Biochemist: The target is the probable endolytic peptidoglycan transglycosylase RlpA from a Marinimicrobia bacterium, possibly one domain of it: MVYKGISSYYGPKFHGKLTANGEIFDMYGVTAAHKEFPFNTVTRVTNENNGKSLIIRINDRGPYVGDRILDCSFGAAKKLGFVSEGTAPVKIEILEWGDGEYMHHD
The starting binder is an antibody Fv, heavy chain then light, each numbered straight along its own sequence: VH: EVKLLESGGGLVQPGGSQKLSCAASGFTFSREWMSWVRQAPGKGLEWIGEIKHDGSKTNYTPSLKDKFIISRDNAKNTLYLQMSKVRSEDTALYYCAREGKLGMDYWGQGTTLTVSS VL: DIVMTQAAFSNPVTLGTSASISCRSSKSRDDEENPTDMYWYLQKPGQSPQLLIYQDSNRYSGVPDRFSSSGSGTDFTLRISRVEAEDVGVYYCAQATISTYTFGGGTKLEIK

Folding the sequences together gives this model.
Amino acid sequence: MVYKGISSYYGPKFHGKLTANGEIFDMYGVTAAHKEFPFNTVTRVTNENNGKSLIIRINDRGPYVGDRILDCSFGAAKKLGFVSEGTAPVKIEILEWGDGEYMHHD
Amino acid sequence: EVKLLESGGGLVQPGGSQKLSCAASGFTFSREWMSWVRQAPGKGLEWIGEIKHDGSKTNYTPSLKDKFIISRDNAKNTLYLQMSKVRSEDTALYYCAREGKLGMDYWGQGTTLTVSS
Amino acid sequence: DIVMTQAAFSNPVTLGTSASISCRSSKSRDDEENPTDMYWYLQKPGQSPQLLIYQDSNRYSGVPDRFSSSGSGTDFTLRISRVEAEDVGVYYCAQATISTYTFGGGTKLEIK
Repeated sequence: MVYKGISSYYGPKFHGKLTANGEIFDMYGVTAAHKEFPFNTVTRVTNENNGKSLIIRINDRGPYVGDRILDCSFGAAKKLGFVSEGTAPVKIEILEWGDGEYMHHD
Repeated sequence: EVKLLESGGGLVQPGGSQKLSCAASGFTFSREWMSWVRQAPGKGLEWIGEIKHDGSKTNYTPSLKDKFIISRDNAKNTLYLQMSKVRSEDTALYYCAREGKLGMDYWGQGTTLTVSS
Repeated sequence: DIVMTQAAFSNPVTLGTSASISCRSSKSRDDEENPTDMYWYLQKPGQSPQLLIYQDSNRYSGVPDRFSSSGSGTDFTLRISRVEAEDVGVYYCAQATISTYTFGGGTKLEIK
């Protein structure tokens, strides 16, 4: 399955906060938020402006701004090369659907 | 509905101590970082500091670091601000705020601390 | 320490016209090693502050699209098109690092 849309990334203030699946967010790690993908889905994300790709695990929900499809960690955005632009068009390829496990029950 | 209610303000003598409280409801308090912000009469907002969801870490505005102690009791859904050696410059409205993913998205109405001679 | 600078007052505006509020930070937003975010808050008369803009240019839920933010480096601007009477208040910019928030001094929006 392949999805396309605009990705953004988290700001620094979320570092150390809980993601939707109950993990402590590490802004320097490689994770992302998606509105609907099961938690722990493994994706290949490609920045369509520069062709860079990265394997990213979904551990959070969102983004809820406009038509954005992905909100990745700062570390992921740095590796994908779009920190200064703030956003990038991305292609998301599902490598493995997650099981939806939660680290913190609400 | 998210609600934050500050209390513990009032009149305090210079050099005294005070502890402010913020009662939280309508969300899972133990999952959220919290902030304290103050506003002196006729002045702007001043961020005091924040506390991690489990209470294990605090950060403060550097110039205020030695004056305030932020703590929380997750069993009581309550955030605290301890002040010591208060001065007239500490007269202000004190807000608590929830630090959401998007910023400080919910604020209380504040509690007023007045420091008098 | 980060210092955020705002003029204390905007020029008074006529209802239905546009207003701009400027903010300058002592720390550049464009630091790829130590990233920061910009925020805008509105404090209406007698009310608690409310979040308007987060992460530089994103509108918080329920904020009308006549509010927009732009800027880069150290200079940031909040724009309000078609100013309404309910927009009266003090506008604060803020910058966040991993461990701090810093507010500007606030800019009062006045209606002629």
What does the site look like?

Structural biologist: It mixes positive charge with greasy patches. Lys13, Lys17, Lys78, Arg61 and Arg68 of the target lie among Pro12, Phe14, Leu18, Met27, Val65, Phe74 and Val83. In the starting model, heavy Glu50 pairs with Lys13, heavy Glu99 with Lys17 and light Glu33 with Lys78, while heavy Lys101 pairs with the target's Asp60. Every structure and every outcome here is a model's prediction; none has been measured.

Biochemist: The first candidate puts tyrosine in place of Ser99, in the light chain's third CDR loop. The serine is only marginally near the target's Lys13. What is the impact on binding strength?

Structural biologist: Predicted binding strength is unaffected, so the starting design stays the running best. Tyr99 is no closer to Lys13 than the serine was. The added aromatic bulk probably finds nothing new to rest against.

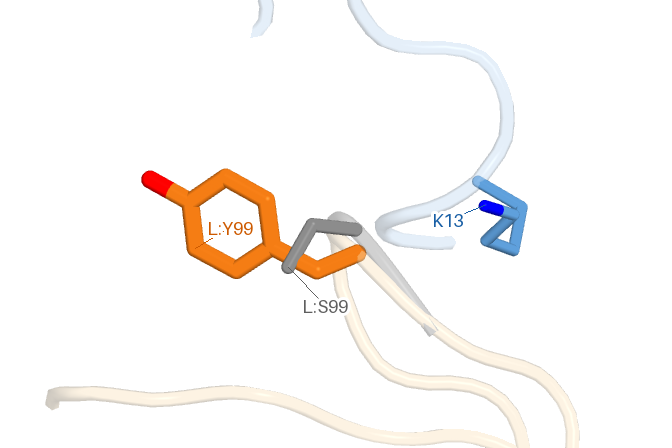
Close-up of tyrosine in place of light Ser99, with the old side chain gray, the new one orange and the target's Lys13 blue. Only one of the repeated predictions is pictured each time, with dashes for its possible hydrogen bonds; the text goes by what most predictions agree on, which may be fewer bonds.

Biochemist: Next, glycine in place of light Ile98, in the same loop. The isoleucine packs against the target's His15 and Met27. Does the substitution make the binder stick better?

Structural biologist: No, it makes predicted binding worse, and the running best is unchanged. Gly98 keeps only marginal contact, with Pro12 and Lys13, although light Pro35 now reaches Pro12. The likely reason is the loss of a greasy side chain that covered Met27.

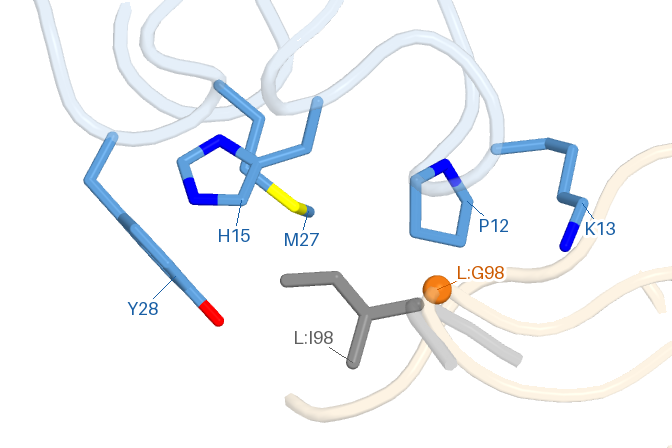
Close-up of glycine in place of light Ile98, with target residues Pro12, Lys13, His15, Met27 and Tyr28.

Biochemist: Now asparagine in place of heavy Thr28, in the first CDR loop. The threonine has no lasting contact with the target. Does this variant enhance binding?

Structural biologist: No, predicted binding is unaltered, and the running best stands. Asn28 makes no lasting contact either. One small polar residue replaces another away from the main contacts, which probably explains the lack of effect.

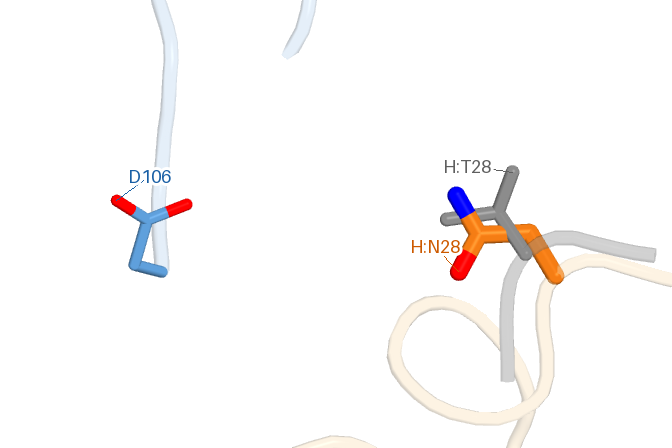
Close-up of asparagine in place of heavy Thr28, with the target's Asp106.

Biochemist: Valine in place of light Pro35, in the first CDR loop. The proline packs on the target's Met27 and Phe74. Is the variant predicted to bind more strongly?

Structural biologist: No, it appears comparable, so the running best is kept. Val35 still covers Met27 and Phe74 and adds Pro12, which light Ile98 now touches too. The salt bridge from light Glu33 to Lys78 disappears. Perhaps the extra greasy contact offsets the lost charge pair.

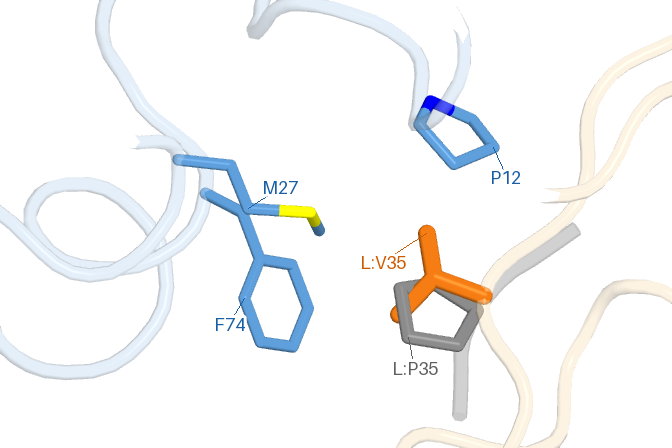
Close-up of valine in place of light Pro35, with target residues Pro12, Met27 and Phe74.

Biochemist: Leucine in place of light Asp37, in that same loop. The aspartate rests against the target's Pro12. Is the interaction likely to be reinforced?

Structural biologist: No, the prediction is that it is undermined, and the running best remains. Leu37 touches Pro12 and Phe14, and light Pro35 gains Pro12. Against that, heavy His53 loses Leu18 and light Asn58 loses Val65. Giving up a negative charge close to Lys13 may also cost something.

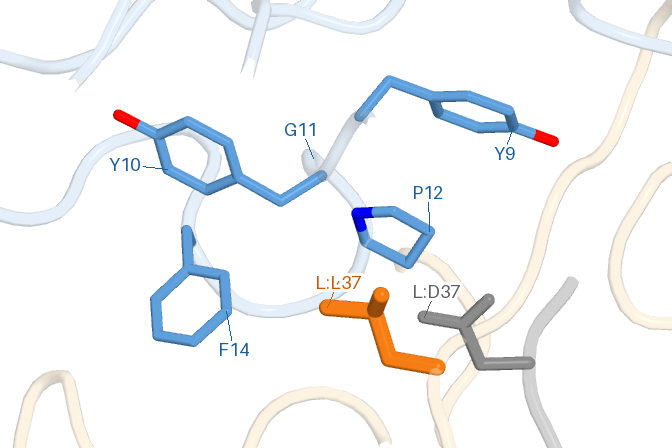
Close-up of leucine in place of light Asp37, with target residues Tyr9, Tyr10, Gly11, Pro12 and Phe14.

Biochemist: Threonine in place of light Asn58, in the second CDR loop. The asparagine packs on the target's Val65 and hydrogen-bonds to Arg68. Does the binder hold on any differently?

Structural biologist: Not really; the predicted hold is the same as before, and so is the running best. Thr58 keeps both contacts. It is also small and polar, which is probably enough here.

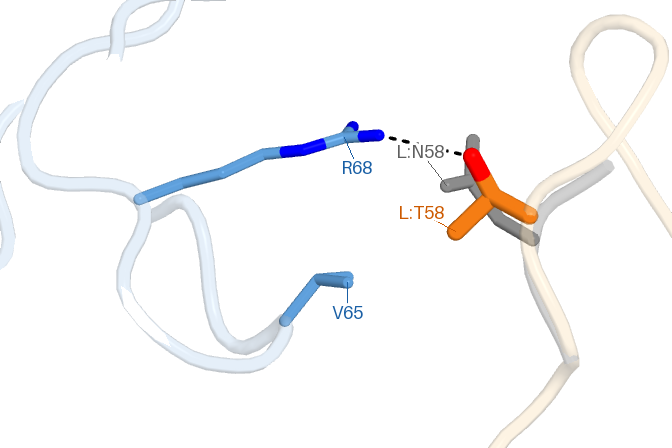
Close-up of threonine in place of light Asn58, with target residues Val65 and Arg68.

Biochemist: Aspartate in place of light Thr100, in the third CDR loop. The threonine sits at the margin of Lys13. What happens to binding strength?

Structural biologist: Predicted binding strength increases, and this candidate becomes the running best. Asp100 itself is still only marginally near Lys13. Around it, though, the Asp37 side chain and the Thr97 backbone, both light, now hydrogen-bond to Lys13, and light Pro35 reaches Pro12. A negative charge near a lysine is a plausible cause.

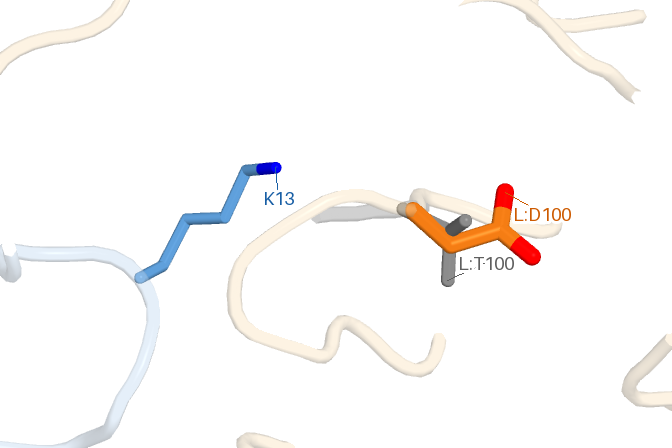
Close-up of aspartate in place of light Thr100, with the target's Lys13.

Biochemist: With Asp100 carried forward, glutamate replaces heavy Arg31, in the first CDR loop. The arginine packs on the target's Leu18. Does this make the binder stick better?

Structural biologist: No, it makes predicted binding worse, so the Asp100 design stays in front. Glu31 still packs on Leu18, so the contacts don't explain the drop. The reversal of charge is the likeliest suspect.

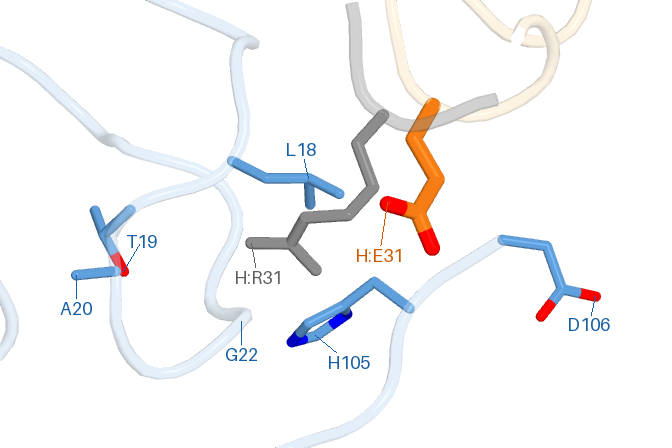
Close-up of glutamate in place of heavy Arg31, with target residues Leu18, Thr19, Ala20, Gly22, His105 and Asp106.

Biochemist: Tyrosine in place of light Ser99 again, this time beside Asp100. The serine is still at the edge of Lys13. Does it enhance binding now?

Structural biologist: No, it reduces predicted binding, and the running best holds. Tyr99 is as marginal as before, but the contacts that arrived with Asp100 vanish: both hydrogen bonds to Lys13 and the Pro35 contact with Pro12. The bulkier side chain probably disturbs that arrangement.

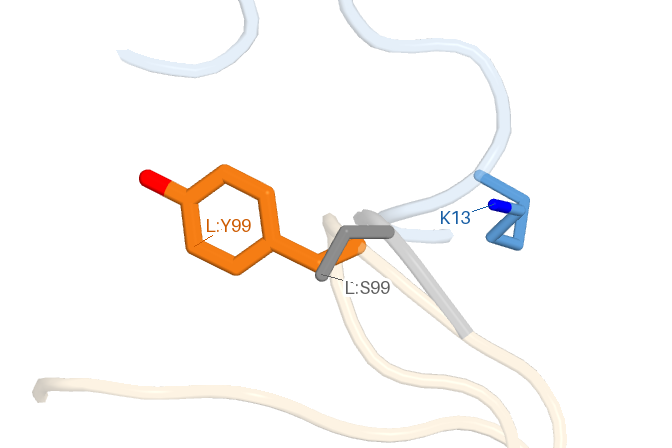
Close-up of tyrosine in place of light Ser99, beside Asp100, with the target's Lys13.

Biochemist: Valine in place of light Asp37. In the running best, this aspartate packs on the target's Gly11 and Pro12 and hydrogen-bonds to the backbone of Lys13. Is the variant predicted to bind more strongly?

Structural biologist: No, it appears to bind more weakly, so Asp37 stays. Val37 keeps Pro12 only. Light Asp30 and Glu32 pick up hydrogen bonds to Tyr9 and Lys78, but Thr97 loses its bond to Lys13. As with leucine, a greasy side chain cannot replace the aspartate's charge and polarity, which is the likely reason.

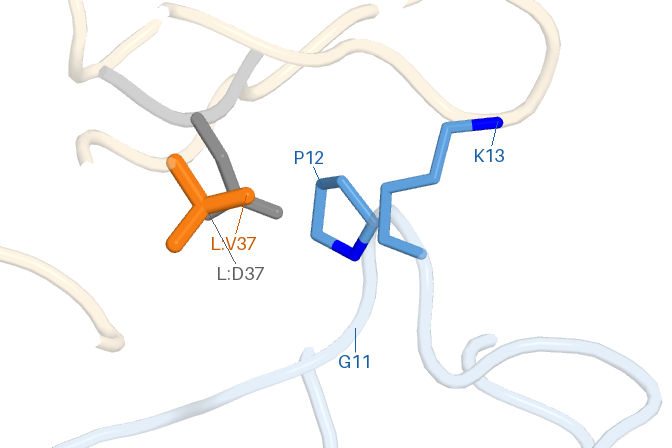
Close-up of valine in place of light Asp37, with target residues Gly11, Pro12 and Lys13.

Biochemist: Methionine in place of light Thr36, next door. The threonine only grazes the target's Pro12. Is the interaction likely to be reinforced?

Structural biologist: No, it is predicted to be left as is, and so is the running best. Met36 only grazes Pro12 too. Light Ile98 gains Tyr28 while the Thr97 hydrogen bond to Lys13 goes, and those changes may cancel.

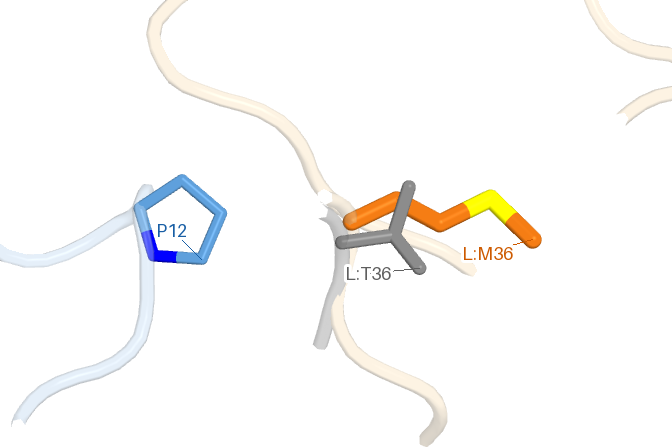
Close-up of methionine in place of light Thr36, with the target's Pro12.

Biochemist: Serine in place of light Gln55, in the second CDR loop. The glutamine hydrogen-bonds to the backbone of the target's Tyr9 and packs on Tyr10. Does the binder hold on any differently?

Structural biologist: Not really; the predicted hold is about the same, and the running best is retained. The shorter Ser55 has no lasting contact, and light Asp37 loses its hydrogen bond to Lys13. Ile98 gains Tyr28, though whether that compensates is unclear.

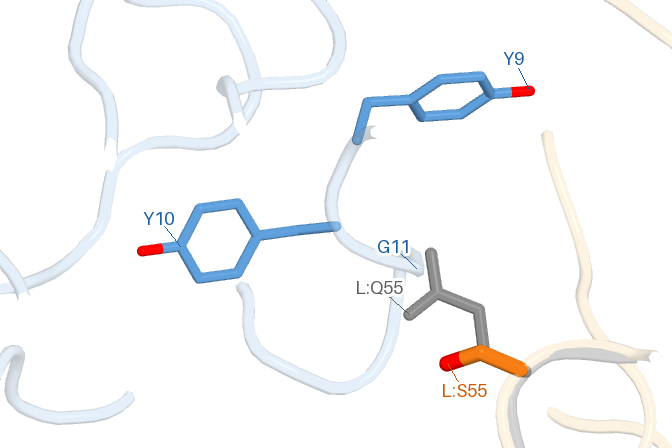
Close-up of serine in place of light Gln55, with target residues Tyr9, Tyr10 and Gly11.

Biochemist: Tryptophan in place of heavy Glu99, in the third CDR loop. The glutamate forms a salt bridge with the target's Lys17. What is the impact on binding strength?

Structural biologist: Predicted binding strength decreases by a large margin, so Glu99 stays. Trp99 lies against Lys13 instead, and light Asp37 and Pro35 lose contacts as well. Swapping a negative charge for a bulky neutral ring probably leaves Lys17 without its partner.

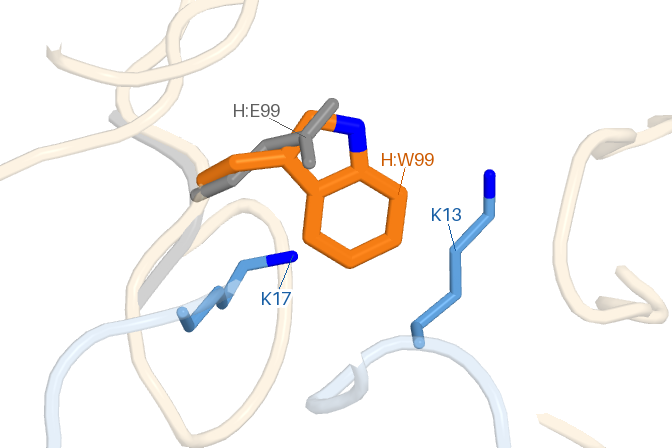
Close-up of tryptophan in place of heavy Glu99, with target residues Lys13 and Lys17.

Biochemist: Glycine in place of light Ser99. The serine is still marginal to Lys13. Does this make the binder stick better?

Structural biologist: No, it makes predicted binding worse, and the running best is untouched. Gly99 is equally marginal. Heavy Glu99 gains a salt bridge with Lys13, but the backbones of light Thr97 and Ile98 lose their hydrogen bonds to that lysine, which may be the larger effect.

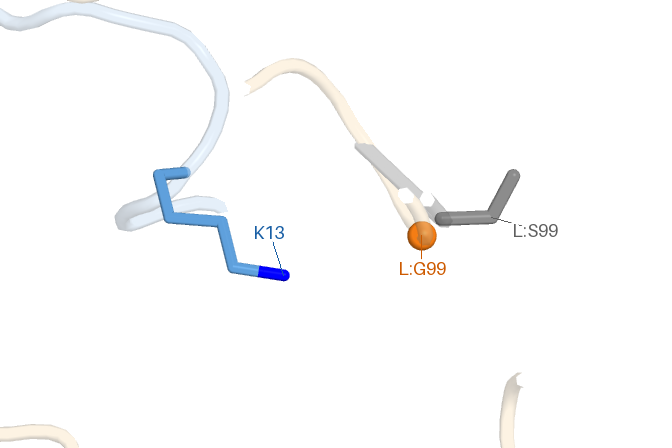
Close-up of glycine in place of light Ser99, with the target's Lys13.

Biochemist: Lysine in place of light Tyr101, at the end of the third CDR loop. The tyrosine packs on the target's Lys13. Does the variant enhance binding?

Structural biologist: No, it reduces predicted binding, and heavily, so Tyr101 is kept. Lys101 has no lasting contact, and heavy Glu99 loses its salt bridge with Lys17. Two positive charges facing each other probably repel.

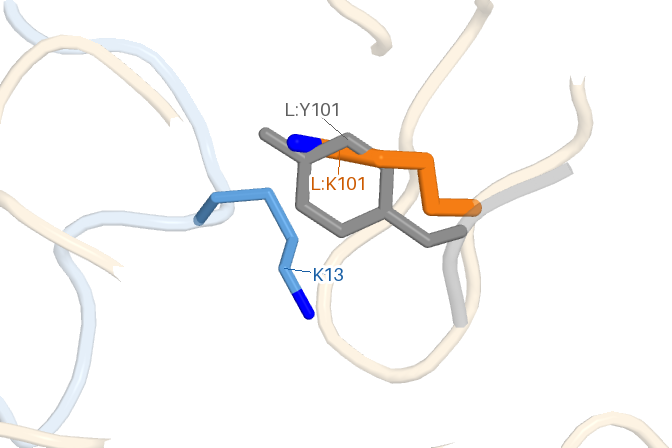
Close-up of lysine in place of light Tyr101, with the target's Lys13.

Biochemist: Tyrosine in place of light Glu32, in the first CDR loop. The glutamate packs on the target's Val83 and hydrogen-bonds to Ser84. Is the variant predicted to bind more strongly?

Structural biologist: Yes, it appears to bind more strongly, and it becomes the running best, with Asp100 retained. Tyr32 gives up the hydrogen bonds but packs on both Val83 and Ser84. A broad aromatic ring probably suits that greasy spot better than a charge.

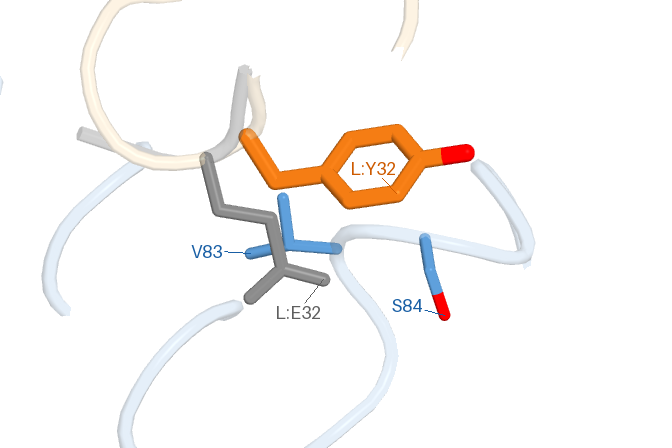
Close-up of tyrosine in place of light Glu32, with target residues Val83 and Ser84.

Biochemist: Leucine in place of light Asp56, in the second CDR loop, on top of Tyr32 and Asp100. The aspartate has no lasting contact with the target. Is the interaction likely to be reinforced?

Structural biologist: Yes, it is predicted to be reinforced, and this candidate takes over as the running best. Leu56 touches nothing on the target either. Nearby, light Tyr54 now packs on Val65, but the contacts don't show how the substitution brings that about.

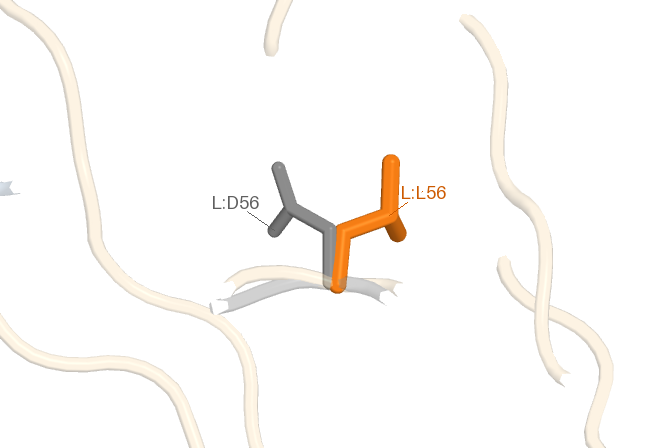
Close-up of leucine in place of light Asp56, with no target residue close enough to be drawn.

Biochemist: That closes the series, so the overall best carries three light-chain substitutions, Tyr32, Leu56 and Asp100: VH: EVKLLESGGGLVQPGGSQKLSCAASGFTFSREWMSWVRQAPGKGLEWIGEIKHDGSKTNYTPSLKDKFIISRDNAKNTLYLQMSKVRSEDTALYYCAREGKLGMDYWGQGTTLTVSS VL: DIVMTQAAFSNPVTLGTSASISCRSSKSRDDYENPTDMYWYLQKPGQSPQLLIYQLSNRYSGVPDRFSSSGSGTDFTLRISRVEAEDVGVYYCAQATISDYTFGGGTKLEIK
How does it compare with the start, and what does this target want from a binder?

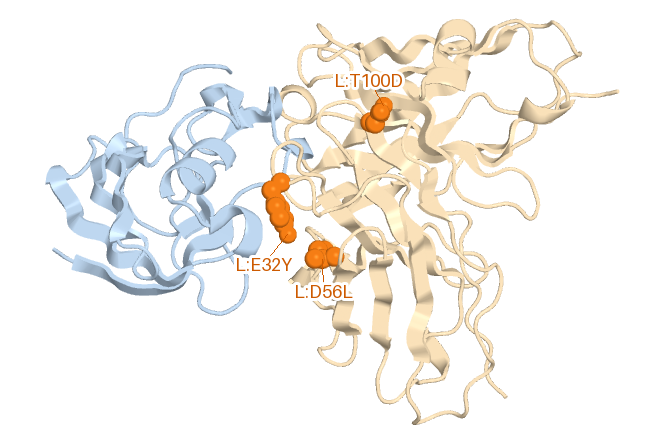
The whole final complex, target pale blue and binder pale orange, with the side chains that differ from the start as orange spheres.

Structural biologist: It is predicted to bind far more strongly than the start. The predictions favor negative charge facing the target's lysines. Heavy Glu99 should stay acidic for Lys17, and light Asp37 should stay too, since leucine and valine both weaken the model. Aspartate at light 100 helps, though its own contact is slight.

Greasy or aromatic side chains suit other spots: isoleucine at light 98 over His15 and Met27, tyrosine at light 101 against Lys13, and tyrosine at light 32 on Val83. Leucine at light 56 is favored for reasons that remain unclear.

Avoid a lysine at light 101, a glutamate at heavy 31, and a glycine at light 98. Keep light Ser99 small but not bare: beside Asp100, tyrosine and glycine both cost binding, although tyrosine is neutral without it.

Heavy 28 and light 35, 36, 55 and 58 tolerate the single changes tried. Light Gln55 is a useful caution, because losing its contacts costs nothing in the prediction. The pairings of heavy Glu50 with Lys13 and heavy Lys101 with Asp60 persist in the final model, but neither residue has been varied, so their worth is untested.